User: A loop arginine of peptidoglycan-N-acetylglucosamine deacetylase, my target, meets four residues of a nanobody's CDR2. What else forms the site?

Target: MTAGTGAPRHIDCAKQKCVALTFDDGPGPKTGTLLRMLAERGVRATFFVVGRNAAAQPAVIRREIADGHVVGNHSWSHADLGRASAATVRSELLRTQRAVRRAAGVTPVLMRPPYGSTDRTVAAVTRELGLAQILWAVDPLDWKDRNSGIVTRRVVRGTKPGYIVLMHDIHPTTVAAVPAIIRALKAKGYVFATVPELLGTHLKPGHRYTMRKH

Starting nanobody: DVQLVESGGGLVQPGGSLRLSCAASGFTFSDYSMGWFRQAPGKEREFIGAIFSDDITEFYAVSEWGRFTISRDNSKNTLYLQMNSLRPEDTAVYYCAARRRGSIRSASNYDYWGQGTLVTVSS

The two are predicted to dock like this:
């Protein structure tokens, strides 16, 4: 019997080798395929969605939530928030919060700034809105090389316990790499955690996180 | 006048360690995120890592996680780079830089730059 996708679980990342797979920019045309691959393998991930895309594909957001994944905020239009005014940062994040809430009844508590572009203004607005900022420790440059073998190798080589992996599910080559990534990391003894499972339940709004410390 | 002055470079054997310092003056150091970059002969300048001004979170290029540690001491207006397990490919001129806005990885977002200090990793 399939363990309930989305069912509560306990992962102790102080005792287990945890890794968080994260996917930016979706939903895209291959996100549904990715969700099937993850479900088949019993893996949960974290998706930082672009609000415009979430609004266009609300059923995919519902599937992400129903399958036990975490949905985070990646701005409305993929704006460079670290160069934007506080008003623009607030608008970009709130529009996305509303789109995800409308789609699936969930208000994200995580965000990832597009381009990793963040500053004191972004920190202040994310604190106000109750959002922790999630960066990464592994970047396979999947958007650049567009090669599933290269992406797989870089993720597997770069991953250490407690790391957060940056990927983009809008690229078919990224999605194609996921089965091999999961197989290789499982063979190394890794457990796949959502970002909240990896970092703990009391993430501080406005604060930036790149990986699990300890 | 704004100044960033790197020091601590030199010749070191493979497997060795080196600690670089970057002394800052002429601006409010605690307001700036600080980064380290390097440029090997014949190559483009590359990002090593950075430390944010507001929550002191460290962020590194993928290849440098675990070998290099960035820290800052705001009371001394000084940025540090601890480099361990050095390899010949780490030979480069190392630069510190200060940034207020934009992506922490992009050299074009850094307002102030040091002159660099040479690190040579060789037998």
């Amino acid at each position: 019997m399939t363990a309930g996708t989305g069912a509560p679980r306990h992962i102790d990342c102080a005792k287990q080798k945890c890794v968080a797979l994260t996917f930016d920019d979706g939903p895209g045309p291959k996100t549904g395929t990715l969700l099937r691959m993850l479900a088949e393998r019993g893996v949960r991930a974290t998706f930082f969605v672009v609000g415009r895309n979430a609004a266009a594909q609300p059923a995919v957001i519902r599937r992400e939530i129903a399958d036990g994944h975490v949905v985070g905020n990646h701005s409305w239009s993929h704006a460079d928030l670290g160069r934007a005014s506080a008003a623009t940062v607030r608008s970009e994040l709130l529009r996305t919060q509303r789109a995800v809430r409308r789609a699936a009844g969930v208000t994200p508590v995580l965000m990832r700034p597009p381009y990793g572009s963040t500053d004191r203004t972004v920190a202040a607005v994310t604190r106000e809105l109750g959002l922790a900022q999630i960066l990464w420790a592994v970047d396979p440059l999947d958007w650049k090389d567009r090669n599933s073998g290269i992406v797989t190798r870089r993720v597997v080589r770069g991953t250490k316990p407690g790391y957060i992996v940056l990927m983009h599910d809008i690229h078919p080559t990224t999605v194609a790499a996921v089965p091999a990534i999961i197989r290789a990391l499982k063979a190394k003894g890794y457990v796949f955690a959502t970002v909240p499972e990896l970092l703990g339940t009391h993430l501080k709004p406005g604060h930036r996180y790149t990986m699990r410390k300890h | 006048d704004v100044q960033l002055v790197e020091s601590g470079g030199g010749l070191v054997q493979p497997g060795g360690s080196l600690r670089l310092s970057c002394a800052a003056s002429g601006f409010t150091f605690s307001d700036y995120s600080m980064g380290w970059f390097r440029q090997a002969p014949g190559k483009e300048r590359e990002f090593i890592g950075a430390i944010f001004s507001d929550d002191i979170t460290e962020f590194y290029a993928v290849s440098e996680w675990g070998r290099f540690t960035i820290s800052r001491d705001n009371s001394k207006n000084t940025l540090y780079l601890q480099m361990n397990s050095l390899r010949p490919e780490d030979t480069a001129v190392y630069y510190c830089a200060a940034r207020r806005r934009g992506s922490i990885r992009s050299a074009s977002n850094y307002d102030y730059w040091g002159q660099g200090t040479l690190v040579t990793v060789s037998s």

Expert: Numbering each chain sequentially, that is the target's Arg208. The binder's CDR1 and CDR2 reach target Arg120, CDR3 meets the target loops around Gly82 and Ser117, and framework residues lie against target Ala137 and Val138. All structures and outcomes here are computed, not measured, and real binding may differ.

User: How does F52G/S53A rank against the start?

Expert: Far below it, as predicted. Binder Phe52 rests against target Thr118, Leu135 and Arg208, while binder Ser53 grazes target Arg120. The variant has no reliable placement, plausibly because losing the ring leaves a gap.

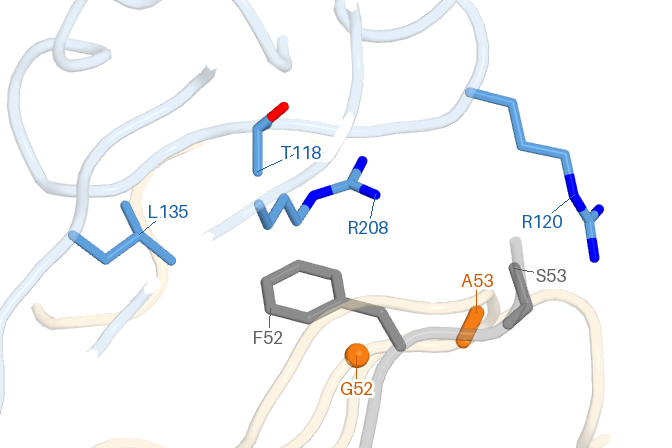
F52G/S53A near target Thr118, Arg120, Leu135 and Arg208, with old side chains gray, new ones orange and target residues blue. The close-ups each come from a single predicted structure, whose polar contacts are dashed; the text goes by what most predictions agree on, which may be fewer bonds.

User: How would R101K/G102R/S103Y fare?

Expert: Far worse, the prediction says, with no dependable pose. The original binder residues hydrogen-bond to target backbone at Gly82, Ala84 and Tyr115, and binder Arg101 pairs with target Asp119. Such a close fit may leave little room for added bulk.

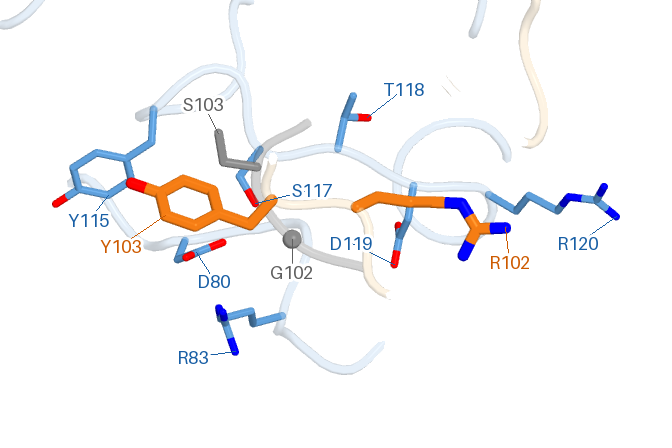
G102R/S103Y near target Arg83, Tyr115 and Ser117.

User: Is R100T/R105F predicted to bind more strongly?

Expert: Yes, it is, and it becomes the working design. Binder position 100 still brushes target Asp119. Position 105 loses its salt bridge to target Asp139 but stays against Trp136, whose ring may prefer a nonpolar neighbor. Either mutation could be responsible.

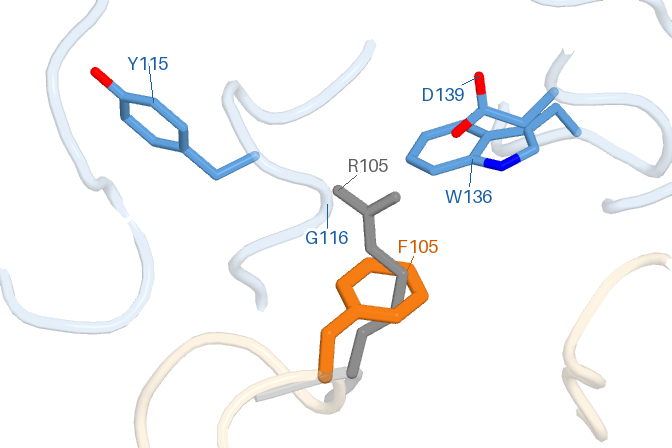
R105F near target Trp136 and Asp139.

User: Is D54Y/S103T a gain or a loss?

Expert: A large predicted loss, leaving the pose uncertain. Binder Asp54 forms a salt bridge with target Arg208, which tyrosine cannot do. Binder Ser103 hydrogen-bonds to target Tyr115 and Ser117, where a branched threonine might be cramped.

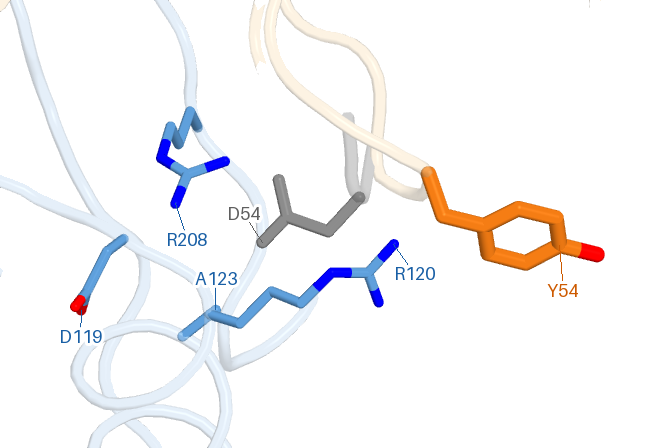
D54Y overlaid on the earlier pose, near target Arg120 and Arg208.

User: Does D55W/T57W/R99N push affinity up or down?

Expert: Sharply down in the model, with no trustworthy placement. Binder Asp55 and Thr57 hold both backbone and side chain of target Arg208, and binder Arg99 bonds to target Thr118's backbone. Two tryptophans may crowd the site while removing a complementary charge.

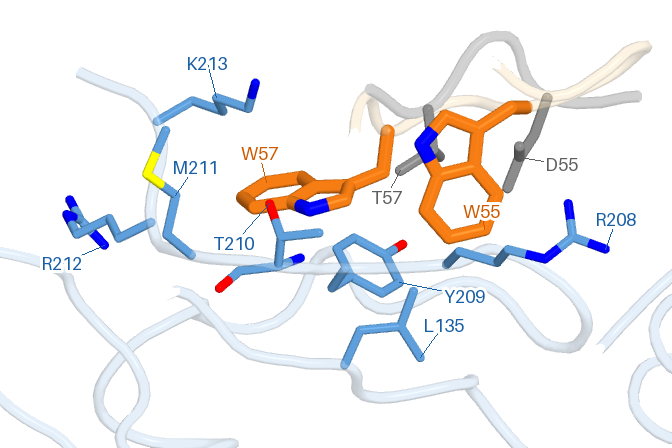
D55W/T57W overlaid on the earlier pose, near target Arg208 and Thr210.

User: Where does D54A/F59L rank against the working design?

Expert: Far below, by prediction, and its pose is unresolved. Alanine cannot keep the salt bridge to target Arg208, and leucine may cover target Leu135 and Trp136 less fully than the binder's Phe59.

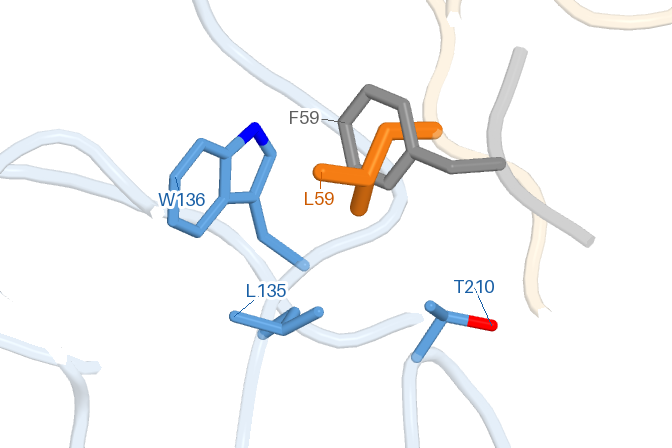
F59L near target Leu135, Trp136 and Thr210.

User: Were the binder to carry E58T/F105L, how would it do?

Expert: It is expected to do much worse, with no convincing pose. Binder Glu58 only skims target Thr210, and binder Phe105 leans on target Trp136, as leucine also could. These contacts don't explain so large a drop.

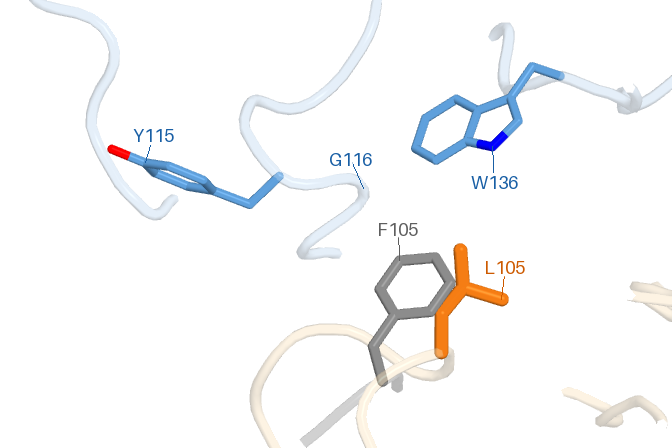
F105L near target Tyr115, Gly116 and Trp136.

User: Does F52E/D55E/R101Y bind more strongly in the model?

Expert: No, it is modelled as far weaker and cannot be placed reliably. F52E puts charge where a ring meets target Leu135, D55E lengthens a partner of target Arg208, and R101Y removes the charge facing target Asp119. Any of these could hurt.

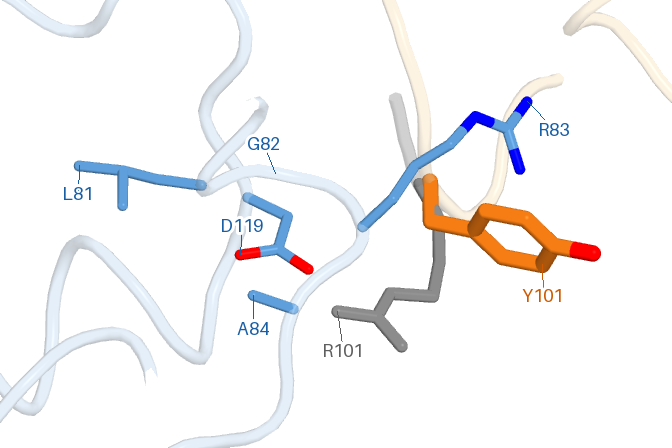
R101Y overlaid on the earlier pose, near target Gly82, Arg83 and Asp119.

User: Gain or loss for D31T/S53D/I104M?

Expert: A predicted gain, and all three join the working design. Binder position 53 goes from grazing target Arg120 to salt bridges with both Arg120 and Arg208, so charge pairing may help. Binder Thr31 makes fuller contact with that same Arg120, and binder Met104 newly brushes target Gly116 and Leu135, though binder Asp54 and Asp55 give up some contacts.

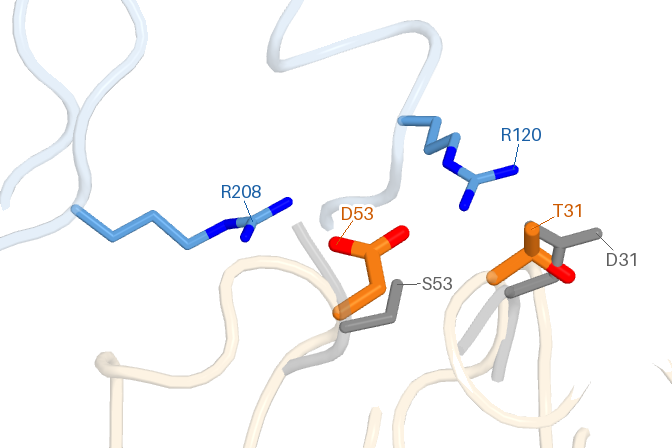
D31T/S53D near target Arg120 and Arg208.

User: Does D54S/F59M move affinity up or down?

Expert: Far down, as computed. Binder Ser54 replaces the salt bridge to target Arg208 with a hydrogen bond, although binder Asp55 picks up a bridge. Binder Met59 keeps target Leu135 and Trp136 and adds Thr210, but framework Trp65 loses target Ala137 and Met211, suggesting a disturbed fit.

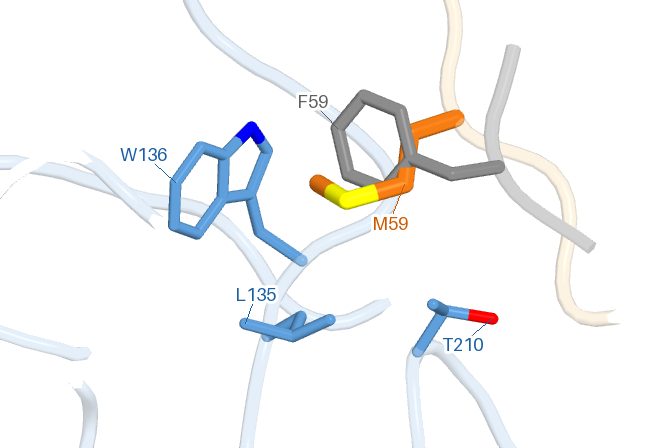
F59M near target Leu135, Trp136 and Thr210.

User: How should D53N/S103N be ranked?

Expert: Below the working design in predicted binding. Neutral Asn53 on the binder loses both target arginines. That may outweigh binder Asn103's added packing against target Tyr115 and binder Asp55's new bonds to target Arg208.

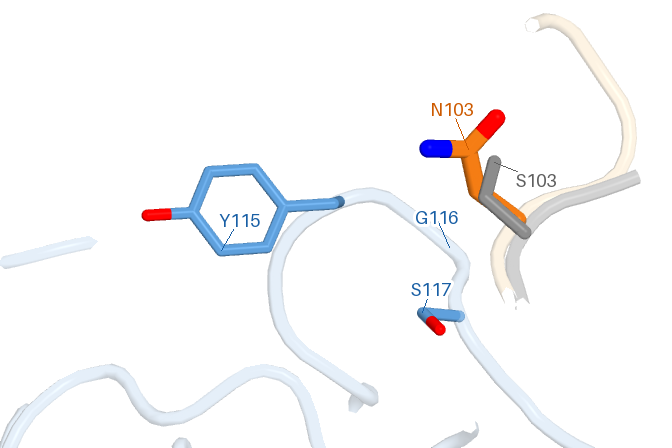
S103N near target Tyr115, Gly116 and Ser117.

User: How would the binder fare with I56G/F105L?

Expert: Far better, by prediction, so both are kept. Binder position 56 has no steady contact before or after, and Leu105 stays against target Trp136. However, binder Asp54 regains target Arg120, and binder Asp55 gains a hydrogen bond and salt bridge to target Arg208. Glycine may let CDR2 settle, but this trial doesn't isolate it. F105L also appears in an earlier large loss, so its context seems to matter.

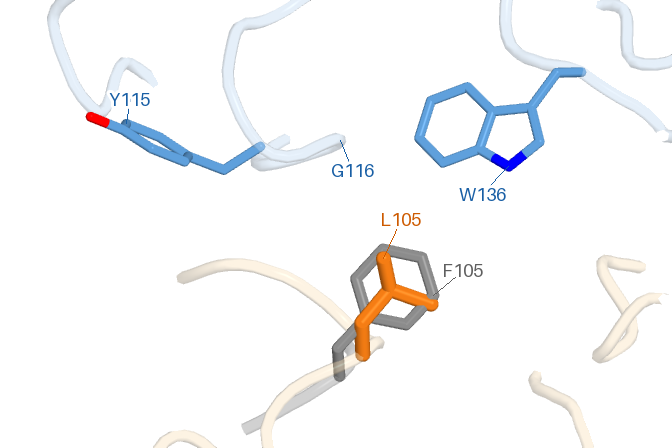
F105L beside target Tyr115, Gly116 and Trp136.

User: Is D53S/S106E/N109T expected to bind more strongly?

Expert: No, it is predicted to be weaker. Binder Ser53 offers target Arg120 a hydrogen bond in place of a salt bridge, and binder Thr109 loses asparagine's hydrogen bond to target Arg83. Either could matter, while binder position 106 makes no steady contact in either form.

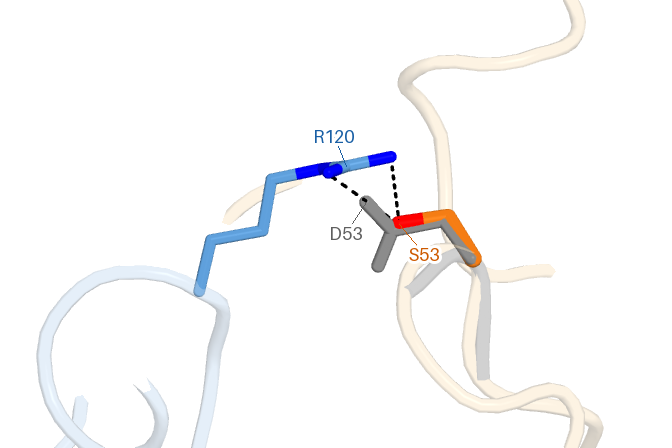
D53S near target Arg120.

User: Would T57D/G102E be a gain or a loss?

Expert: A heavy computed loss, without a credible pose. Binder Thr57 lies against target Arg208 and bonds to its backbone. Binder Gly102 pairs backbone to backbone with target Gly82, where a long side chain probably fits poorly.

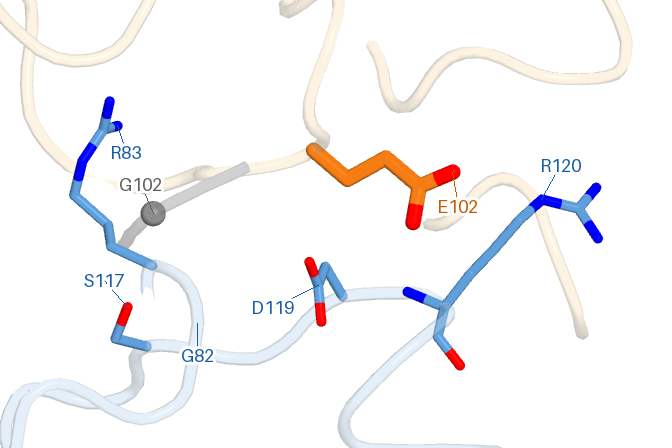
G102E overlaid on the earlier pose, near target Gly82, Ser117 and Asp119.

User: Does E58T/N109T send affinity up or down?

Expert: Down, in the prediction. Binder position 58 skims target Thr210 either way, while N109T again loses the hydrogen bond to target Arg83. That is a plausible cause, although E58T is also in two losing variants.

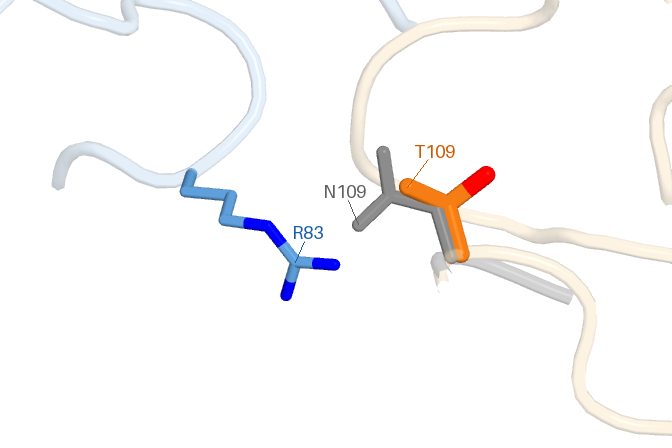
N109T near target Arg83.

User: Which design is best overall?

Expert: The working design carrying D31T/S53D/I56G/R100T/I104M/R105L, predicted to bind far better than the start, with a confidently modelled interface.

Final sequence: DVQLVESGGGLVQPGGSLRLSCAASGFTFSTYSMGWFRQAPGKEREFIGAIFDDDGTEFYAVSEWGRFTISRDNSKNTLYLQMNSLRPEDTAVYYCAARTRGSMLSASNYDYWGQGTLVTVSS

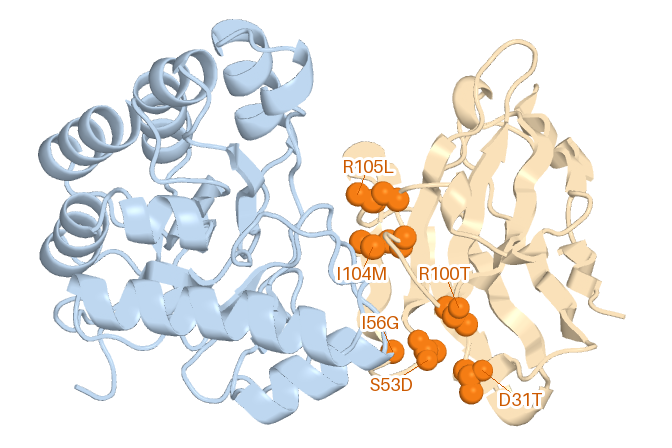
The final complex, with the target pale blue, the binder pale orange and side chains that differ from the start as orange spheres.

User: What does this target want from a binder?

Expert: The predictions favor an acidic CDR2, with binder Asp53, Asp54 and Asp55 facing target Arg120 and Arg208, supported by binder Thr57 and perhaps a flexible Gly56. They favor nonpolar cover for target Leu135 and Trp136 from binder Phe52, Phe59 and Leu105, with framework Val62 and Trp65 alongside. In CDR3, they favor arginines at 99 and 101 and small Gly102 and Ser103 for bonding to target backbone, plus binder Asn109 for target Arg83.

They disfavor neutralizing binder positions 53 or 54, removing the rings at 52 or 59, and adding bulk at 55, 57, 102 or 103. Because every trial combines mutations, each single-position preference remains an inference.